# Mutating a minibinder against diphthine--ammonia ligase

The target is diphthine--ammonia ligase from Atribacterota.

Target sequence: MPNNDFGKQVFVSFSGGKDSHLSLFRALQEGFRVKALLTMLSDRGDFTAGHRLPLSFLRRQAEAMGIPLFFRHTSWEEYEKHFLEMLLQFREQGFTGGVFGDIDLWPHREWVERMCAQAGLAPHLPLWGKDRLEVASAIIDHGFEAYIVVVKDQFLPPSFLGRRYDRTLVEELRALGVDVCAEEGEFHTVVVNGPTYRYPVDYTFGEVRAEEGYHILTVR

Starting binder sequence: MVKVKITPELLAKLQSEAVEELLEDPEIRLLASSYFLHKRFRGGDVDSVLRDFLRANDDPGDPESVEILKSALESPEFRKAMRRR

Predicted complex (target, then binder):
């Protein structure tokens, strides 16, 4: 593996949440040169579709980590097309692969593999097949400061918004039978500090909003 | 290629341990991939994914059939099968 790492330039698929941060950290530990964060944004505004994080916040995360942020607005209908276009641009810039935070949902892995293959890039999934508690513990033990900012109503009440992702939260999630890694989007987190940061991100929690089936804590 | 008939037997299998065998069918795997990718992107239209699948398999794809298929894909057994390596 050491010779494979020499000159390896990768991007990280970046949501601003815990899983993408841990996968970034693991890529750095494996000796990859992480030269880009890639974020797909809603075509309805400057925010991510799932985490509802504003672009301005993602820029602050990227700046605090010293890694360039690349982004693309897209509808769902054009998502694959626009994602592939970004990967082809990375390929032209000498990138050899991408890092993704998927844990064990094979439909997501197959999609990632297909996209990367079409662009001539290697997919890297450093969290793939890891135990859910191992992943959750790694996030906490490496010092990532993460907070719940989206909950899916069928799984968690809005009282979980703003909770720090710590061992107490993880134990509560287990007691409720909720996936502690939220691999199916049961909740989303935002990270404001951790081992990949040169300095913490300034942040303010705002209003709680209801969207069909979700509650969202605004982050600025 | 043999079409996937949307029968009560198929729906029961999707919600049972038999789902593992169904996932050897490329059409079922494509349905799973499309559905879960659309779920990941909250602006995605999961109902249209299910309706298109139903229509491709000789089902009219009315709203009740879409909801029944959706419920099967959200079952604990189907979701567990999505977590294979």
């Amino acid at each position: 593996m050491p010779n494979n790492d020499f000159g390896k330039q990768v991007f990280v698929s970046f949501s601003g949440g815990k899983d993408s941060h841990l996968s970034l950290f693991r890529a750095l530990q494996e000796g990859f040169r992480v030269k880009a964060l890639l974020t797909m944004l809603s075509d309805r505004g400057d925010f991510t579709a799932g985490h509802r994080l504003p672009l301005s916040f993602l820029r602050r995360q990227a700046e605090a980590m010293g890694i360039p942020l690349f982004f693309r607005h897209t509808s769902w209908e054009e998502y694959e097309k626009h994602f592939l276009e970004m990967l082809l641009q990375f390929r032209e810039q000498g990138f050899t692969g991408g890092v993704f935070g998927d844990i064990d949902l094979w439909p997501h892995r197959e999609w990632v593999e297909r996209m990367c293959a079409q662009a001539g890039l290697a997919p890297h999934l450093p969290l793939w097949g890891k135990d859910r508690l191992e992943v959750a513990s790694a996030i906490i033990d490496h010092g990532f400061e993460a907070y719940i900012v989206v909950v899916k109503d069928q799984f968690l009440p809005p009282s979980f918004l703003g909770r720090r992702y710590d061992r107490t939260l993880v134990e509560e999630l287990r007691a409720l039978g909720v996936d502690v890694c939220a691999e199916e989007g049961e909740f989303h987190t935002v990270v404001v500090n951790g081992p990949t940061y040169r300095y913490p991100v300034d942040y303010t929690f705002g209003e709680v909003r209801a969207e069909e089936g979700y509650h969202i804590l605004t982050v600025r | 290629m043999v079409k996937v008939k949307i029968t009560p037997e198929l729906l029961a299998k999707l919600q049972s341990e038999a789902v593992e065998e169904l996932l050897e069918d490329p059409e079922i795997r494509l349905l799973a991939s499309s559905y879960f990718l659309h779920k990941r992107f909250r602006g995605g239209d999961v109902d249209s994914v299910l309706r298109d699948f139903l229509r491709a398999n000789d089902d009219p794809g009315d709203p009740e059939s879409v909801e029944i298929l959706k419920s099967a894909l959200e079952s604990p057994e189907f979701r567990k099968a999505m977590r294979r390596r």

All structures here are computed, and every change in binding reflects how a model rates the predicted interface rather than a measurement.

1. The first mutant changes phenylalanine 41 to methionine in binder helix 3 and arginine 83 to tyrosine in helix 6. It comes out behind the starting design in the prediction. Phe41 rests against the target's Ala49, Ser75, Trp76 and Tyr79, whereas methionine keeps only Tyr79. Tyr83 gives up a salt bridge to target Asp104, though it gains contact with Leu105 and a hydrogen bond to Glu184. Binder His38 also loses its hydrogen bond to Trp76. Either mutation could be responsible.

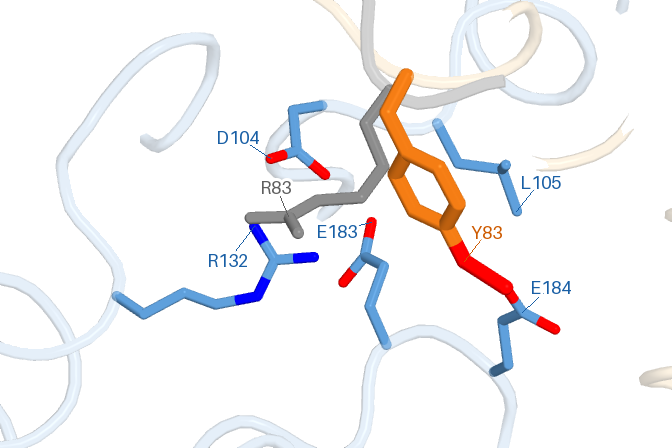
Arginine 83 to tyrosine near target Asp104, Leu105 and Glu184, with the old side chain gray, the new one orange and target residues blue. In every panel, a dashed line is a polar contact in that particular model; the description keeps to bonds found in a majority of the models.

2. Leucine 37 to glutamate in helix 3, together with methionine 82 to phenylalanine in helix 6, has a strongly negative predicted effect. In the starting design, Leu37 lies against the target's Trp76 and Trp111, and Met82 against Trp106 and Pro107. The model cannot place this mutant reliably, so its contacts are unknown. A carboxylate is a plausible misfit between tryptophans, but the bulkier ring at 82 may also contribute.

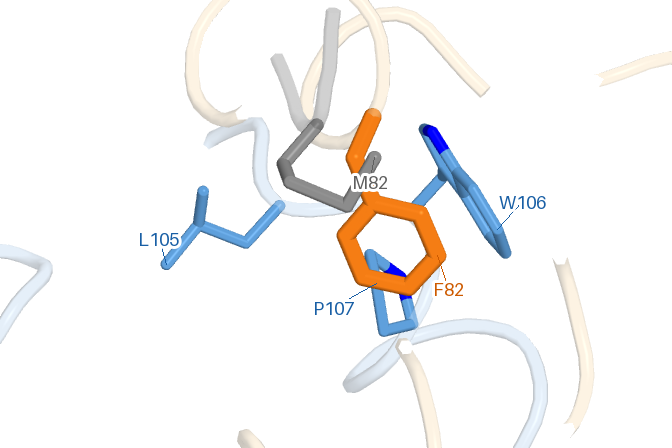
Methionine 82 to phenylalanine, overlaid on the earlier pose, beside target Leu105, Trp106 and Pro107.

3. With arginine 40 to histidine alone, in helix 3, the binder falls far behind in the prediction. Arg40 lies along target His108 and forms a salt bridge with Asp102. Histidine still touches His108 and hydrogen-bonds to the backbone of Glu183, but the salt bridge disappears, and binder Arg83 no longer nestles against Asp104. The shorter, mostly neutral side chain probably lacks the reach and charge that this acidic site favors.

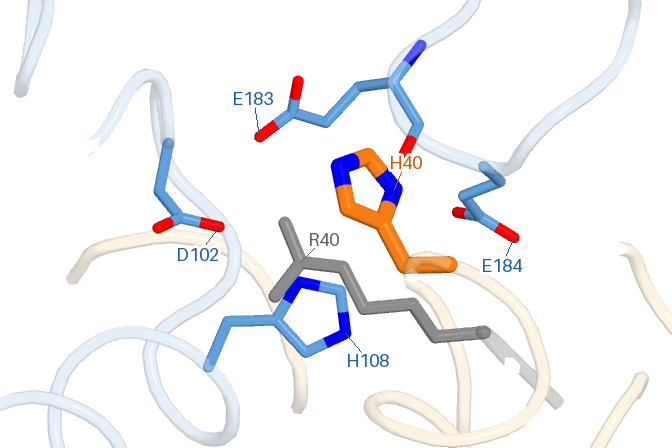
Arginine 40 to histidine among target Asp102, His108, Glu183 and Glu184.

4. Histidine 38 to tyrosine in helix 3 is paired with arginine 85 to tryptophan at the binder's C-terminus. The mutant comes out ahead in the prediction and becomes the current lead. Tyr38 stays against target Trp76, without histidine's hydrogen bond. Where Arg85 only grazed Trp128, the broad indole of Trp85 covers Trp106 and Pro107 and hydrogen-bonds to Glu110. The binder also shifts: its Met1 now meets target Trp76, Glu77 and Glu80, while its Leu23, Arg29 and Ala32 leave Trp106. The gain cannot be assigned to either mutation alone.

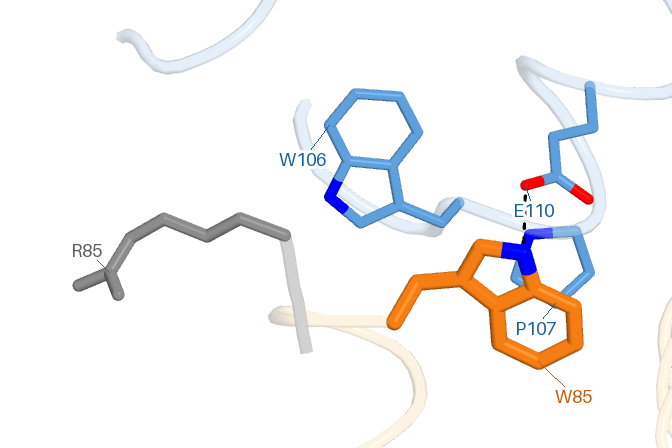
Arginine 85 to tryptophan, with the old binder overlaid on the new pose, beside target Trp106, Pro107 and Glu110.

5. For phenylalanine 41 to glycine with arginine 84 to tryptophan, the predicted effect is strongly negative. In the current lead, Phe41 sits against the target's Ser75, Trp76 and Tyr79, while Arg84, in helix 6, merely brushes Trp106. No dependable binding geometry emerges for the mutant. Glycine removes the ring and tends to loosen a helix, which makes it the likelier cause, although Trp84 is not tested separately.

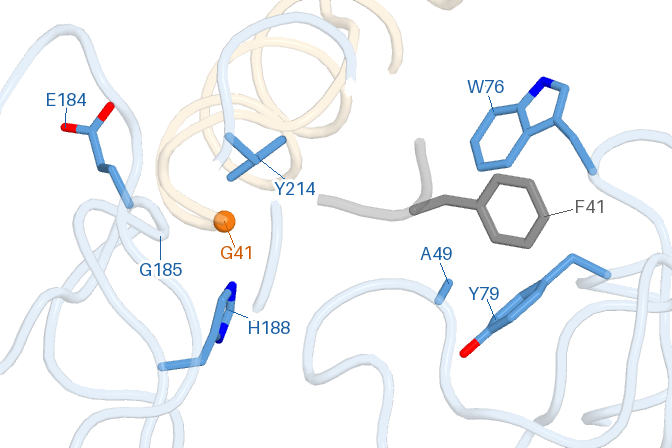
Phenylalanine 41 to glycine, overlaid on the earlier pose, with target Ala49, Trp76 and Tyr79 among the residues drawn.

6. Combining phenylalanine 41 to arginine with alanine 56 to serine, in helix 4, leaves the binder well behind the current lead in the prediction. Arg41 reaches the target's Ala49 and Tyr79 and hydrogen-bonds to the backbone of Thr74, but loses Ser75 and Trp76. Position 56 stays at the fringe of Trp76 and Glu77, and binder Met1 gains contacts with Trp76 and Trp111. A flexible, charged chain seems a poor substitute for a ring in this aromatic site.

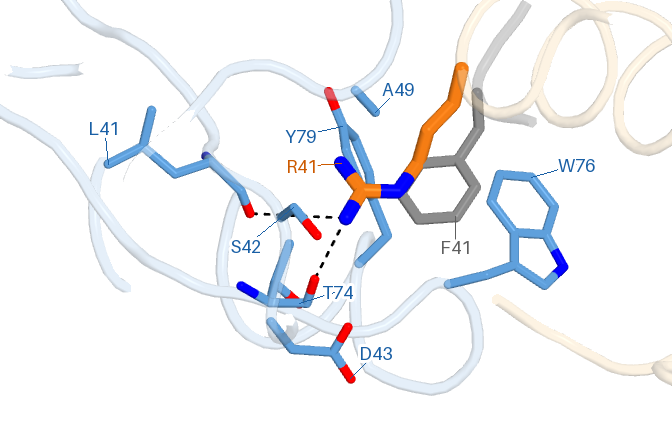
Phenylalanine 41 to arginine near target Ala49, Thr74, Trp76 and Tyr79.

7. Leucine 37 to phenylalanine comes out behind in the prediction. Leucine fits among the target's Trp76, His108 and Trp111. Phenylalanine retains both tryptophans but exchanges His108 for Tyr79, which binder Phe41 also contacts. Since both side chains are hydrophobic, shape is the probable difference, with the branched leucine fitting better than a larger, flat ring.

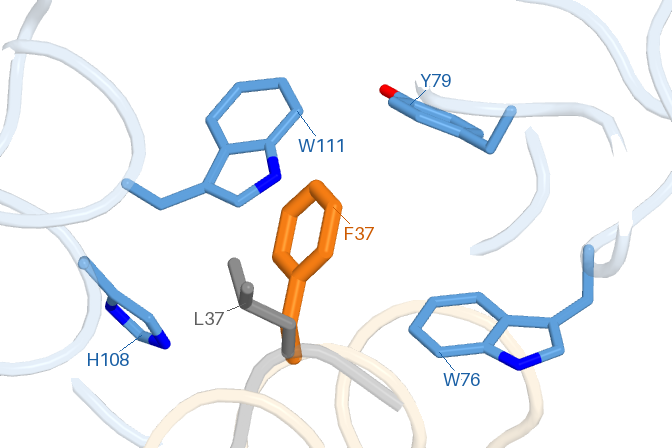
Leucine 37 to phenylalanine among target Trp76, Tyr79, His108 and Trp111.

8. Phenylalanine 41 to methionine, this time alone, has a large negative effect in the prediction. Methionine touches the target's Trp76 and Tyr79 and exchanges Ser75 for Ala49. Elsewhere, binder Met1 gains a backbone hydrogen bond with Trp76, and Ser33 meets Pro107. These contacts do not explain so large a drop. The result suggests that hydrophobicity is not enough at 41, and that the rigid face of the ring matters.

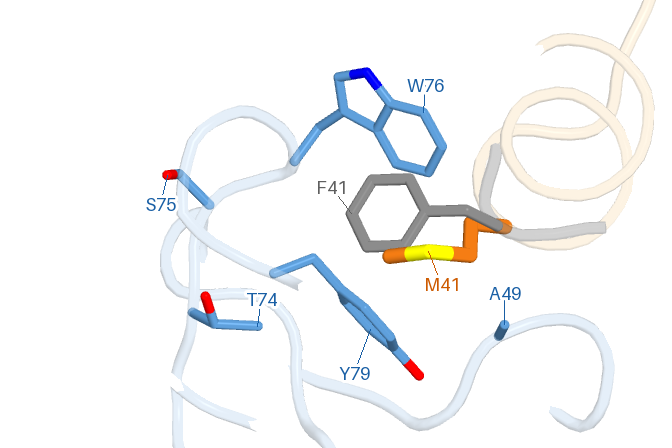
Phenylalanine 41 to methionine beside target Ala49, Ser75, Trp76 and Tyr79.

9. The next mutant carries tyrosine 38 to lysine and phenylalanine 41 to tyrosine, and it trails far behind in the prediction. Both original rings lean on target Trp76, and with both altered the model finds no trustworthy arrangement of the complex. Lysine brings a charge to a nonpolar contact, while the hydroxyl of Tyr41 may lack room or a partner. The two possibilities cannot be separated.

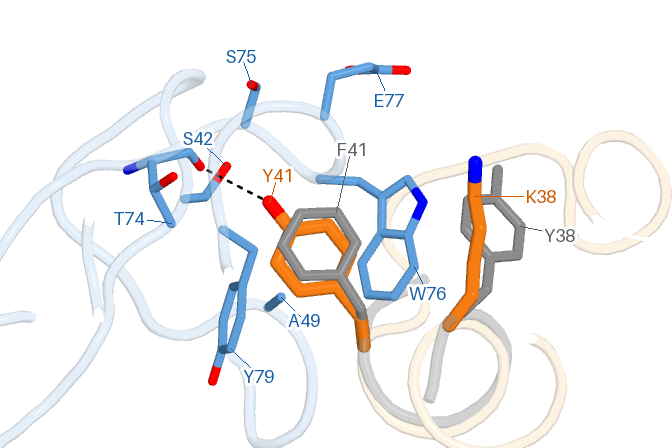
Phenylalanine 41 to tyrosine and tyrosine 38 to lysine, near target Ser75, Trp76, Glu77 and Tyr79.

10. Arginine 79 to glutamate, in helix 6, comes out level with the current lead in the prediction and is not kept. A salt bridge to target Glu184 gives way to two neighboring negative charges, and binder Phe36 gains contact with Pro107. That a charge reversal is tolerated suggests this bridge contributes little, perhaps because binder Lys39 also pairs with Glu184.

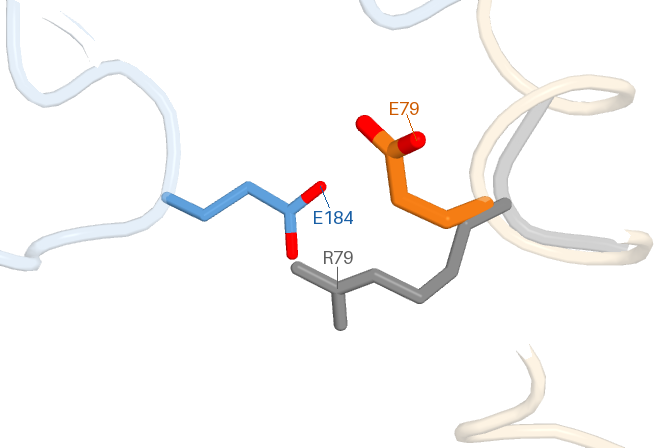
Arginine 79 to glutamate opposite target Glu184.

11. Lysine 39 to arginine in helix 3, with glycine 44 to alanine in the following loop, gives a strongly negative predicted effect. Arg39 preserves the salt bridge to target Glu184 but approaches the positive Lys152. Gly44 makes a backbone hydrogen bond to target Tyr214, whereas Ala44 lies against Trp76 instead. Charge repulsion, a loop that needs glycine's conformational freedom, or both could account for the loss.

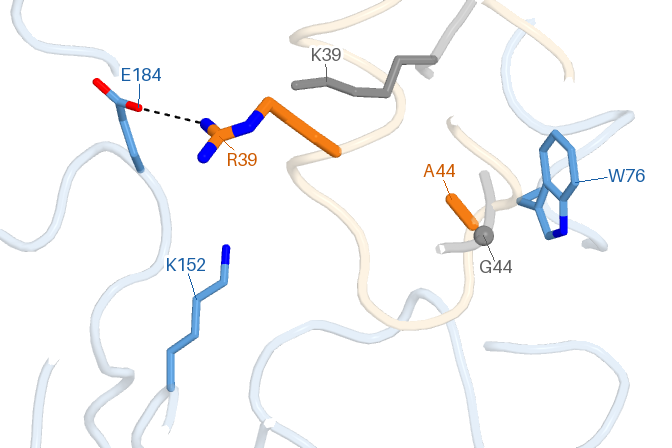
Glycine 44 to alanine and lysine 39 to arginine, with the old binder overlaid on the new pose, near target Trp76, Lys152 and Glu184.

12. Phenylalanine 36 to serine, in helix 3, moves ahead in the prediction, and this mutant becomes the current lead. Position 36 already makes a backbone hydrogen bond to target His108. Serine keeps it and adds a side-chain hydrogen bond to the same residue. The phenyl ring had no steady packing partner in the previous lead, so a small polar group probably makes better use of the space.

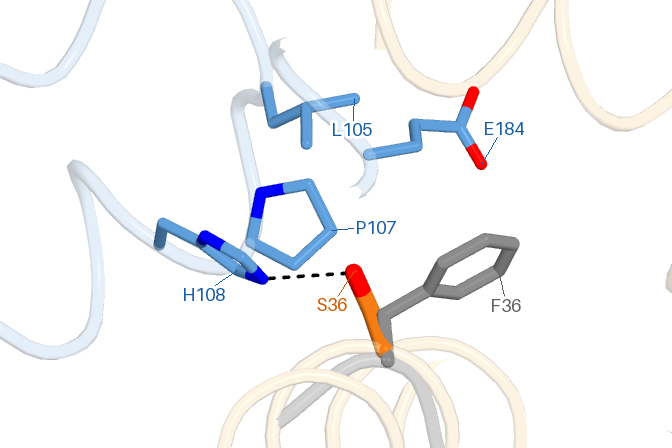
Phenylalanine 36 to serine beside target Leu105, Pro107, His108 and Glu184.

13. The predicted effect of tyrosine 38 to phenylalanine is neutral, and tyrosine stays. Either ring rests on target Trp76, so the hydroxyl appears dispensable. Binder Gly44 loses its backbone hydrogen bond to Tyr214 without evident cost, which suggests that losing this bond does not by itself explain mutant 11.

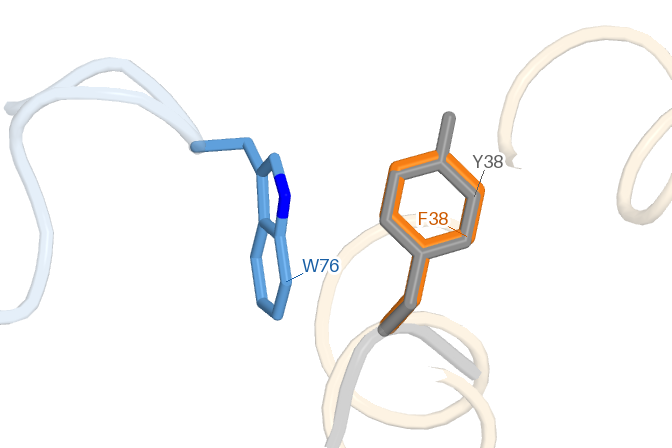
Tyrosine 38 to phenylalanine against target Trp76.

14. Glycine 44 to asparagine with methionine 82 to arginine ends far behind in the prediction. Asn44 loses the hydrogen bond to target Tyr214 and only skims Lys152 and the stretch from Glu212 to Tyr214. Arg82 retains methionine's backbone bond to Trp106 and contact with Pro107, and adds a salt bridge to Glu184. Meanwhile, binder Arg42 comes up against the like-charged target Arg44. The trouble may lie in the binder's loop, although neither replacement of its glycine is tested alone.

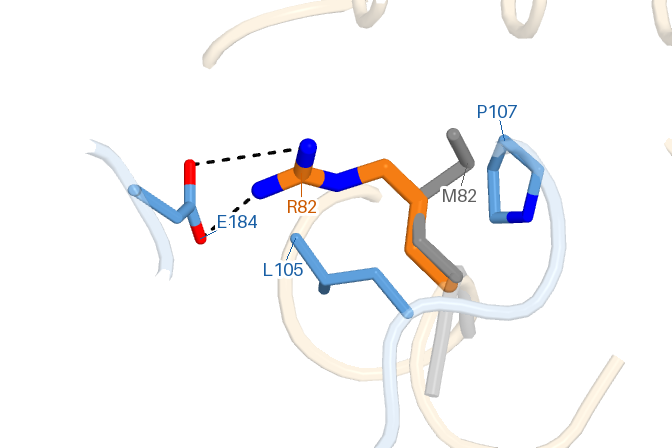
Methionine 82 to arginine near target Leu105, Pro107 and Glu184.

15. Tyrosine 38 to valine plus tryptophan 85 to tyrosine makes no appreciable difference in the prediction, and the current lead stands. Val38 still touches target Trp76, but Tyr85 has no persistent partner, giving up Trp106, Pro107 and Glu110. Binder Met1 loses Glu77 and Glu80, and Leu37 loses Trp76. New contacts may compensate: binder Ser33 with Trp106, Ser36 with Pro107, and Phe41 with Trp111. Neither original ring seems indispensable in this setting.

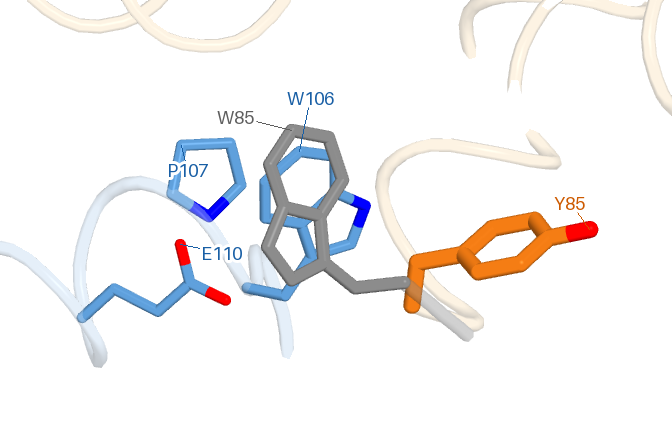
Tryptophan 85 to tyrosine beside target Trp106, Pro107 and Glu110.

16. With arginine 40 to tyrosine and arginine 83 to tyrosine, the predicted effect is sharply negative. Tyr40 loses the salt bridge to target Asp102 and makes only glancing contact with Gly50 and His108. Tyr83 touches Asp104 and Leu105 and hydrogen-bonds to Glu184, but gives up arginine's salt bridges to Asp104 and Glu184. Removing both positive charges from this acidic surface is the likely cause, consistent with mutant 3, though each one's share is unknown.

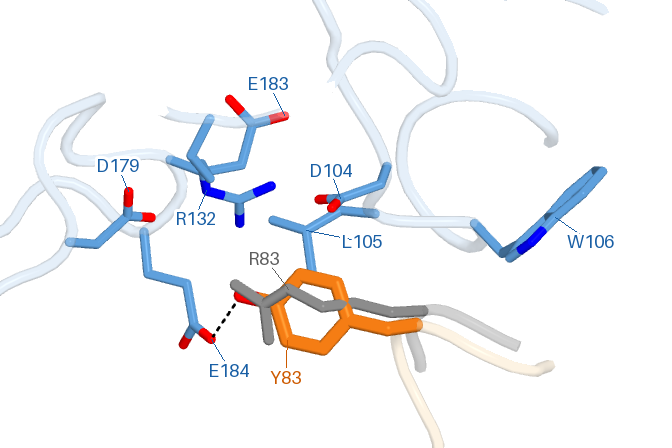
Arginine 83 to tyrosine, with target Asp104, Leu105, Arg132 and Glu184 among the residues drawn.

The best design overall is mutant 12, which carries histidine 38 to tyrosine, arginine 85 to tryptophan and phenylalanine 36 to serine. It comes out far ahead of the starting design in the prediction, and its interface is modelled with confidence.

Final binder sequence: MVKVKITPELLAKLQSEAVEELLEDPEIRLLASSYSLYKRFRGGDVDSVLRDFLRANDDPGDPESVEILKSALESPEFRKAMRRW

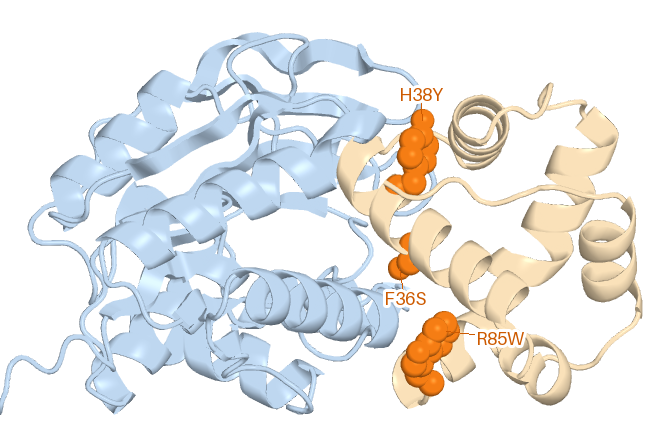
The whole final complex, with the target pale blue, the binder pale orange and side chains that differ from the start as orange spheres.

The predictions favor a binder whose helix 3 matches both an aromatic and an acidic surface on this target. For the aromatic surface of Trp76, Tyr79 and Trp111, they prefer phenylalanine at binder position 41 and leucine at 37, while 38 accepts tyrosine, phenylalanine or, in one combination, valine. For the acidic surface, they favor arginine at 40 opposite Asp102, with Lys39 and Arg83 best retained near Glu184 and Asp104, though those two are only tested alongside other mutations. A small hydrogen-bonding serine at 36 suits target His108. Binder Met82 and Trp85 cover the target's Trp106 and Pro107, although Trp85 appears replaceable, as does the charge at 79.

The predictions argue against replacing Phe41, even with another hydrophobic residue, enlarging Leu37 to a ring, or removing the charge at 40. On weaker evidence from paired mutations, they also discourage charges beside target Trp76 and any side chain in place of binder Gly44.